# Reading a nanobody interface on desulfoferrodoxin

The surface this nanobody covers on desulfoferrodoxin is made of short stretches of strand and the loops beside them. It mixes greasy methionine and leucine side chains with threonines, a serine, a histidine and charged groups. All structures and binding effects described here are inferred by computation, and none has been observed experimentally.

Target sequence: MAEKMEVYKCSICGNIVEVLAGGAGSLVCCGQPMARMTENTTDAAVEKHVPVLEKKDGCWQVNVGSVDHPMTAEHYIEWIELVDGDTVYRQNLKPGDKPSACFACSADKVTARAYCNLHGLWKA

Starting nanobody: QVQLQESGGGLVQPGGSLRLSCAASGTPFGNFPKGWYRQAPGKERELVASILFGNVTEYAESVEGRFTISRDNVKNTLYLQMNSLKPEDTAMYYCRDYFRDSWGQGTQVTVSS

The predicted pose of the binder on its target:
């Protein structure tokens, strides 16, 4: 059973999907069930992976993390998400970008996630 | 379900070597991140080494240069080569599949004169 906002990855081809609406079925890719990318699961440097949120004039700033994450072709943050309840913001990133995003969002309470190509999904 | 079973532990003198194996059975889990942990009596379980997406490896400072993590996806087996063993390496060693939330039952390593 899948739920909204869950992230799944295929161990064969590497396809990553995010669930928009949950259903009772199983997610299958390359002939086998996809694995759920549970947040904060890989044992790695918290200070480089857990997003840090700061409300600024005109945006929510999300940095990954309190110490900048590497942004090389081999090791980088692939995207950052911000959620304000019903709205999801996503900034895709590529090697060489800063490990950060600024989302035009006025909400007082938000959550954030970031995905590292080596260490998986992380939330704050 | 992925089931993990460690082997290769034992008693060894300081300076010696051991190779731990972690055999996986059930559904193949491909190139998902895996790790070796250890737990000494009265202490918390600690990460020793990880193999990540793309076969990138990382090590705890206390073992870097002495331990090597590797895997063989044909045999569905994770390895930990432990060289230059010290008494401080004495612990129960566990393998973990991070994203399938699976642990082995452990294999004891004892480094003693």
């Amino acid at each position: 059973m899948a739920e909204k906002m869950e992230v799944y990855k295929c161990s064969i081809c590497g396809n990553i999907v995010e669930v928009l609406a949950g259903g009772a079925g199983s997610l299958v890719c390359c002939g086998q069930p996809m694995a759920r990318m549970t947040e904060n699961t890989t044992d790695a440097a918290v200070e480089k992976h857990v997003p840090v949120l700061e409300k600024k004039d005109g945006c929510w700033q999300v940095n990954v993390g309190s110490v900048d994450h590497p942004m090389t072709a081999e090791h980088y943050i692939e995207w950052i998400e911000l959620v304000d309840g019903d709205t999801v913001y996503r900034q895709n990133l590529k090697p060489g970008d800063k490990p950060s995003a600024c989302f035009a969002c006025s909400a007082d309470k938000v959550t954030a996630r970031a995905y590292c190509n080596l260490h998986g999904l992380w939330k704050a | 379900q992925v089931q993990l079973q460690e082997s290769g532990g034992g008693l060894v003198q300081p300076g010696g070597s051991l190779r731990l194996s972690c055999a996986a059975s059930g559904t193949p889990f491909g190139n998902f991140p895996k790790g070796w942990y250890r737990q000494a009596p009265g202490k918390e379980r600690e990460l020793v080494a990880s193999i990540l997406f793309g076969n990138v490896t990382e090590y705890a400072e206390s073992v870097e240069g002495r331990f090597t993590i590797s895997r063989d996806n044909v045999k569905n087996t994770l390895y930990l080569q432990m060289n230059s063993l010290k008494p401080e390496d004495t612990a129960m060693y566990y393998c973990r599949d991070y994203f399938r939330d699976s642990w082995g039952q452990g294999t004891q390593v004892t480094v003693s004169s």

Numbering runs sequentially along each chain and follows no antibody scheme. Initially, the binder's CDR1 faces the target's K9–S11, A35 and M37, while CDR2 faces K9 and N117–H119. CDR3 lies along target M37 and T41–D43, and the binder's framework residues Y37 and L47 also meet D43. Each variant is built on the incumbent, the best design so far, and compared with it.

## The aromatic side chains of the CDRs

Here's the takeaway for F99E: predicted binding deteriorates. In CDR3, F99 rests against the target's M37 and T41, whereas the glutamate leaves both and touches A35. A charged group is probably a poor substitute for a ring beside methionine.

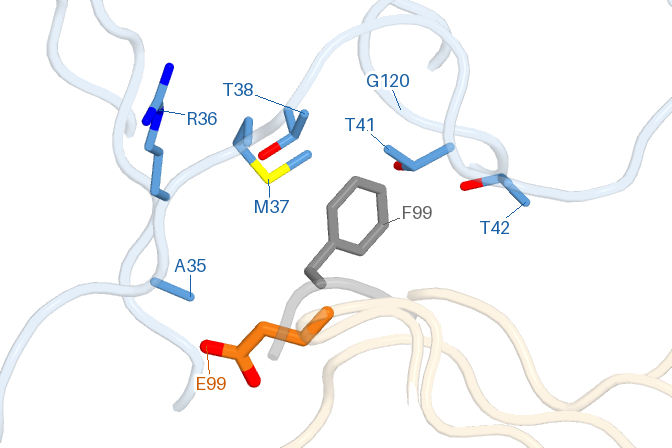
F99E near target A35, M37 and T41, with the old side chain gray, the new one orange and target residues blue. These views use one predicted model apiece and draw its polar contacts as dashes; a bond that most other predictions lack is treated as absent in the text.

With F53L, the binder is predicted to underperform the incumbent by a wide margin. F53, in CDR2, lies against target K9, N117 and L118, and the leucine variant cannot be placed reliably. Leucine is still hydrophobic, so the ring's size or flat shape may be what matters.

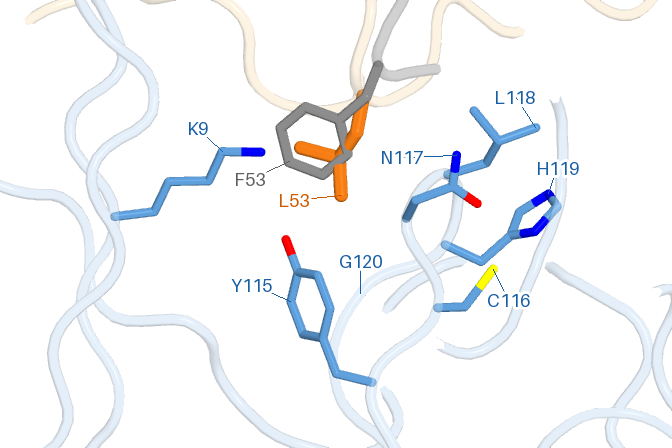
F53L beside target K9, N117 and L118.

Against the target, the form carrying F32W and R96A performs worse than the incumbent in the prediction. In CDR1, F32 touches target K9, C10, S11, A35 and M37, but tryptophan keeps only A35. Position 96 in CDR3 gives up a marginal contact with T41, and binder Y98 loses D43. Tryptophan may be too bulky, though either replacement could be responsible.

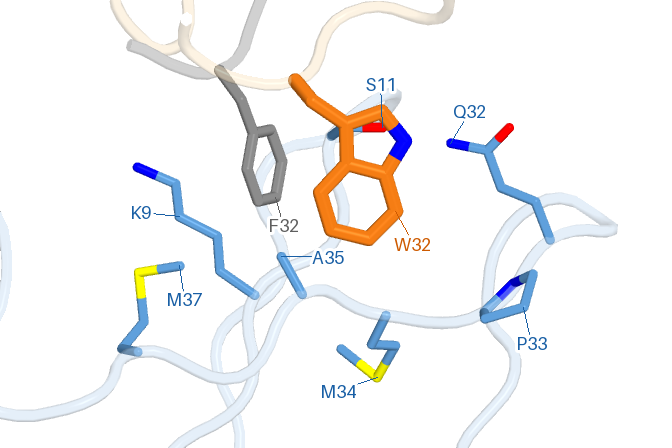
F32W with target K9, S11, A35 and M37.

The F53Q and Y98R variant is expected to be a much weaker binder than the incumbent. It removes the CDR2 ring at target K9, N117 and L118 together with the CDR3 ring along T41–D43. Arginine might seem a natural partner for D43, yet no trustworthy complex emerges, and the two effects cannot be separated.

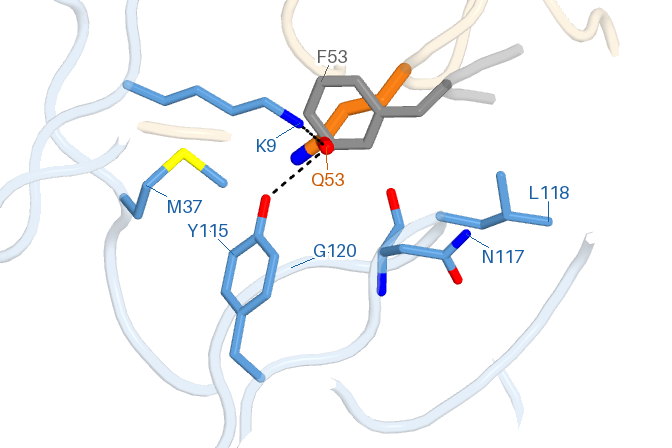
F53Q among target K9, M37, N117 and L118.

For F29I with V56F, the takeaway is that predicted binding improves. Position 29 in CDR1 has no lasting hold on the target before or after. In CDR2, V56 touches target L118, and the larger phenylalanine reaches E74 as well. That extra coverage is a plausible cause, although neither replacement is tested alone. Both are carried forward in the new incumbent.

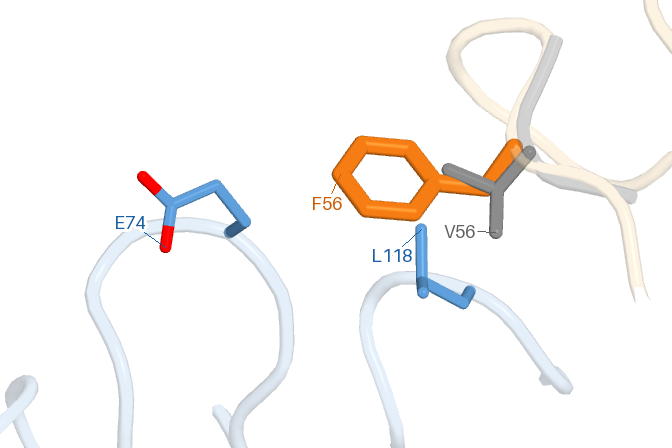
V56F next to target E74 and L118.

Given Y98V and F99L together, the binder is modelled to fall far short of the incumbent. Valine at 98 keeps target T42 but loses D43, and leucine at 99 keeps M37 but loses T41. Framework L47 also parts from D43. The smaller side chains seem unable to span this stretch as the rings do.

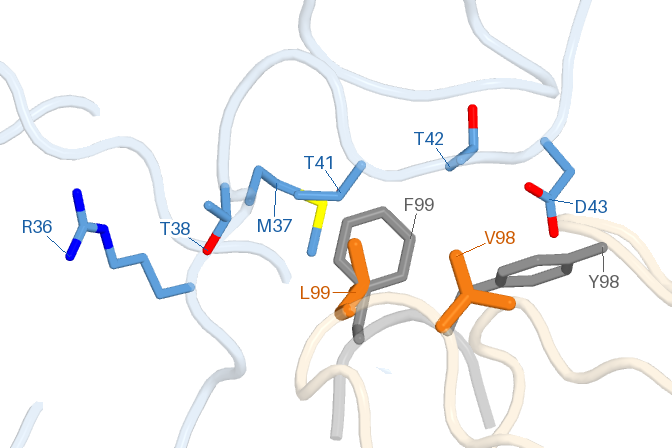
Y98V and F99L along target M37, T41, T42 and D43.

## The patches around target S11, L118 and D43

The F32N form is predicted to perform about on a par with the incumbent, which stays in place. The ring's contacts with target K9, S11, A35 and M37 shrink to a light touch on S11. The contacts do not explain why this costs so little, but the result suggests that phenylalanine is dispensable here.

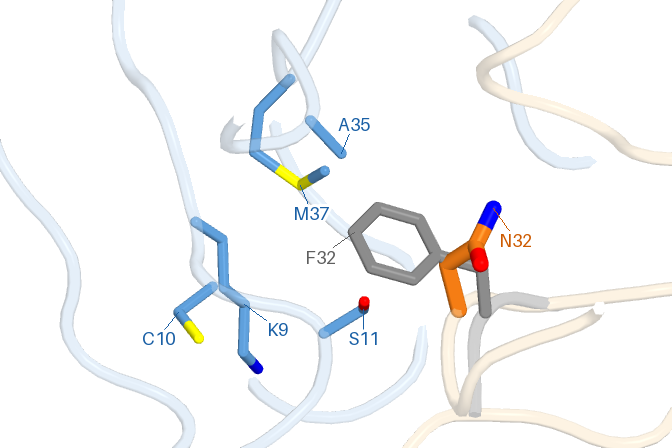
F32N facing target K9, S11, A35 and M37.

The F53G variant is a far weaker binder than the incumbent, by prediction. Glycine removes the side chain that touches target K9, M37, N117 and L118, and no dependable binding position is found. As with leucine, the likely problem is that nothing fills the space the ring occupies.

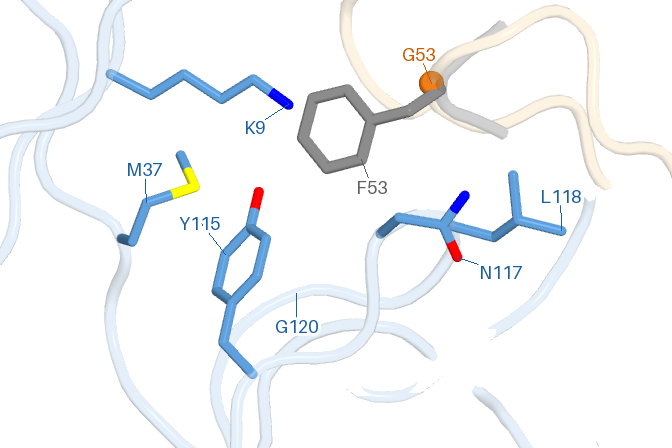
F53G laid onto the earlier design's pose, with target K9, M37, N117 and L118.

The takeaway for L52I is that computed binding deteriorates. Both isomers at this CDR2 position touch target L118 and H119. Elsewhere, binder R96 gains a salt bridge to D43 and F99 reaches T42, while L47 and Y98 lose D43. Branching closer to the backbone may shift how the binder sits, and the new salt bridge evidently does not compensate.

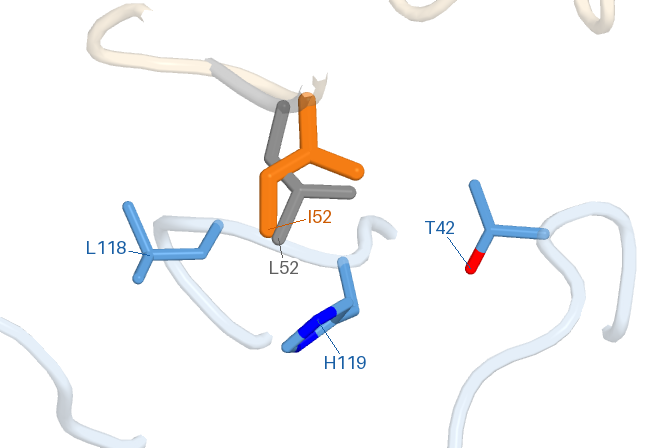
L52I against target L118 and H119.

With S50N and Y98W, the binder is expected to underperform the incumbent severely. Position 50 in CDR2 still only grazes target D43, and tryptophan retains tyrosine's contacts with T42 and D43. Binder L47 loses D43, and F99 trades T41 for T42. Crowding is possible, but these modest shifts do not account well for so large a drop.

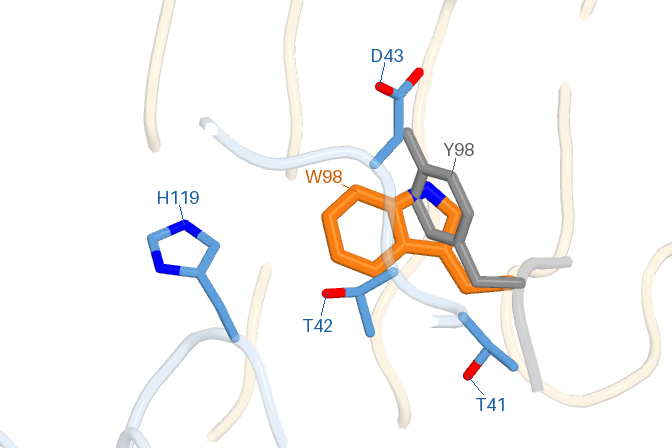
Y98W beside target T41, T42 and D43.

Against the target, the N31Q form is computed to perform much like the incumbent and is not kept. Either amide in this CDR1 position just brushes target S11, and binder F99 picks up T42. A side chain so lightly engaged can apparently grow a little without consequence.

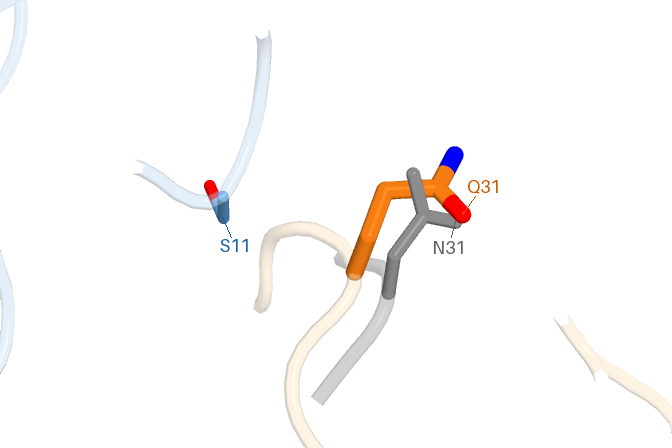
N31Q near target S11.

The P33Y variant is predicted to bind more weakly than the incumbent. In CDR1, proline skims target T42 and L118, while tyrosine settles against T42 and H119. Binder N31 also gains a backbone-to-backbone hydrogen bond with S11, and F99 reaches T42. More contact is not automatically better: proline's rigidity may help shape the loop.

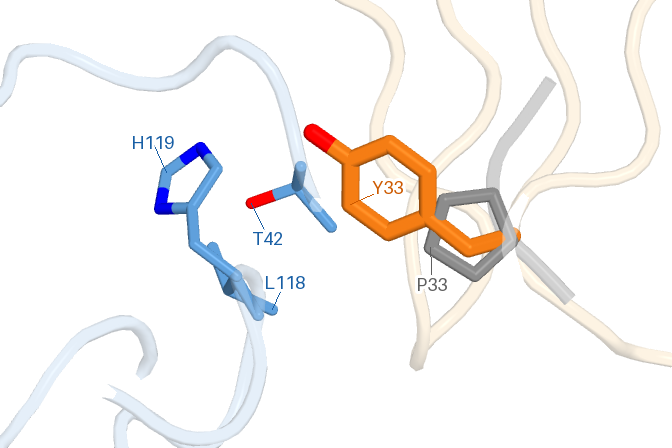
P33Y with target T42, L118 and H119.

## CDR2 and CDR3 at target H119 and T41–D43

Here's the takeaway for E58G: modelled binding deteriorates sharply. E58, in CDR2, lies against target H119 and hydrogen-bonds to it, and the glycine variant has no reliable docked arrangement. A carboxylate is a good acceptor for histidine, so losing that pairing is a likely cause, though added backbone flexibility could contribute.

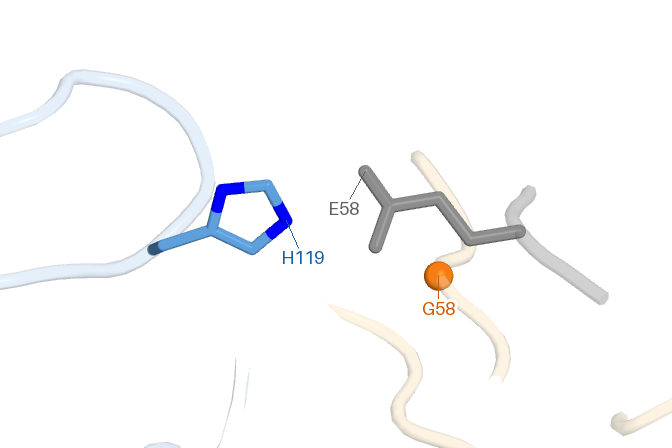
E58G opposite target H119.

With Y98N and F99S, the binder is predicted to trail the incumbent badly. Small polar side chains replace the rings that cover target M37 and T41–D43, and the complex can no longer be modelled with confidence. The ability to hydrogen-bond seems insufficient here, even beside threonines.

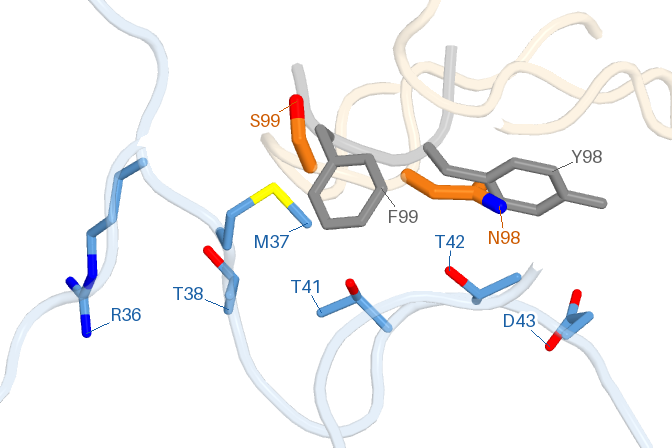
Y98N and F99S by target M37, T41, T42 and D43.

The Y98L form performs far worse than the incumbent in the calculation. Tyrosine rests on target T42 and D43, while the leucine variant finds no convincing placement. This replacement isolates position 98 and suggests that hydrophobicity alone is inadequate. A flat ring with a polar tip may better suit this polar loop.

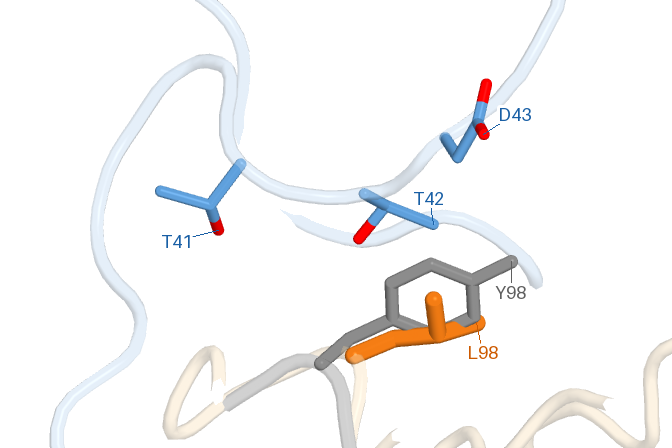
Y98L alongside target T41, T42 and D43.

The variant combining L52T and F56I is expected to be a far weaker binder than the incumbent. The original side chains share target L118, with L52 also touching H119 and F56 touching E74. Shrinking both leaves the binding position uncertain, perhaps because L118 loses hydrophobic cover. Neither replacement can be blamed alone.

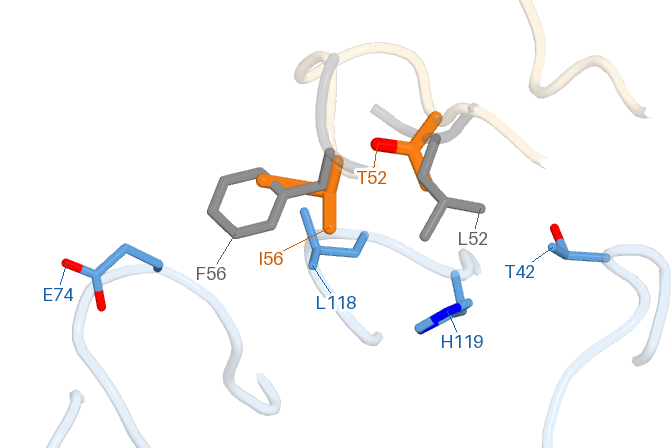
L52T and F56I laid onto the earlier design's pose, with target E74, L118 and H119.

For S50E with L52S, the takeaway is that predicted binding deteriorates greatly, with no credible complex. Glutamate brings a negative charge to a position bordering target D43, and serine removes the leucine that meets L118 and H119. Repulsion, lost packing or both could explain the result.

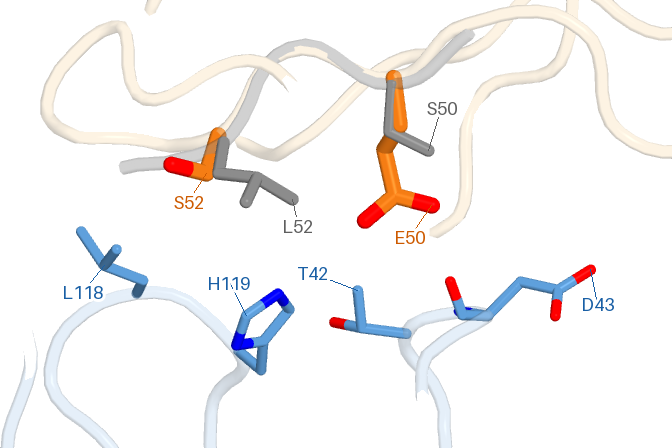
S50E and L52S laid onto the earlier design's pose, with target D43, L118 and H119.

## CDR1 and the backbone around target S11

With F32Y, the binder is predicted to outperform the incumbent. Tyrosine keeps the ring's contacts with target K9, S11, A35 and M37 and adds hydrogen bonds to the backbone of K9, S11 and A35. Binder N31 closes in on S11 and F99 reaches T42, while Y37 loses its packing against D43. The hydroxyl probably satisfies backbone groups that phenylalanine cannot. F32Y is carried forward.

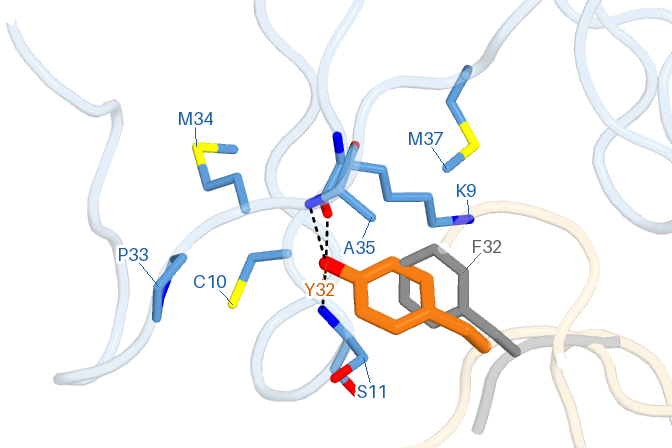
F32Y among target K9, S11, A35 and M37.

Against the target, the G30Y form is modelled to perform far worse than the incumbent. This CDR1 glycine only just reaches target S11, and with tyrosine no reliable complex is obtained. There may be no room for a ring, or the loop may need a backbone shape that glycine allows.

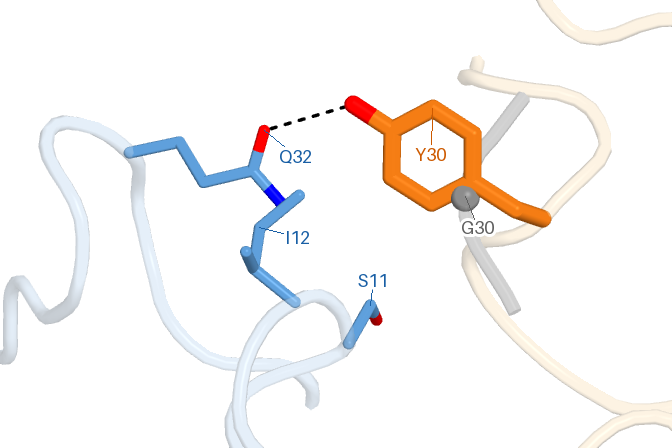
G30Y near target S11, I12 and Q32.

## The whole interface

The best design overall carries F29I, F32Y and V56F. It is predicted to bind far better than the starting nanobody, although confidence in its modelled interface is only moderate.

Final nanobody: QVQLQESGGGLVQPGGSLRLSCAASGTPIGNYPKGWYRQAPGKERELVASILFGNFTEYAESVEGRFTISRDNVKNTLYLQMNSLKPEDTAMYYCRDYFRDSWGQGTQVTVSS

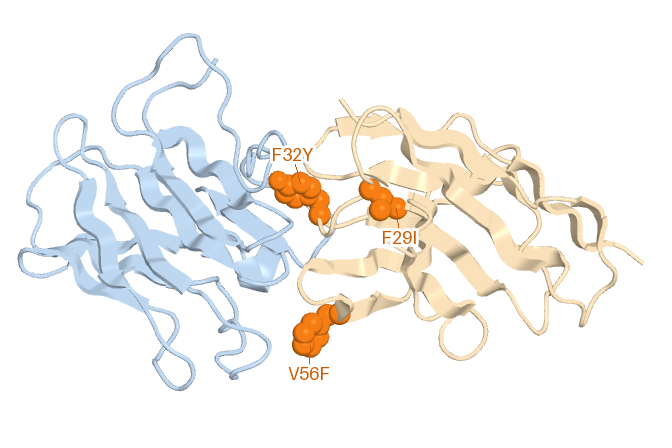
The final complex, with the target pale blue, the binder pale orange and the side chains that differ from the start as orange spheres.

In CDR1, the predictions favor tyrosine at binder position 32, where it combines packing with hydrogen bonds to the target's backbone. In CDR2, they favor hydrophobic cover for target L118 from L52, F53 and, less certainly, F56, with E58 as a polar partner for H119. In CDR3, they favor Y98 and F99 lying across target M37 and T41–D43, while framework Y37 and L47 remain against D43.

They disfavor trading the rings at 53, 98 and 99 for aliphatic, polar or charged side chains, replacing L52 even with its isomer, and removing the E58 side chain. Added bulk is no general remedy: tyrosine at 30 or 33 lowers predicted binding, as do the paired replacements that put tryptophan at 32 or 98. The predictions favor rings that fit their patch, with polar groups placed where the target offers a partner.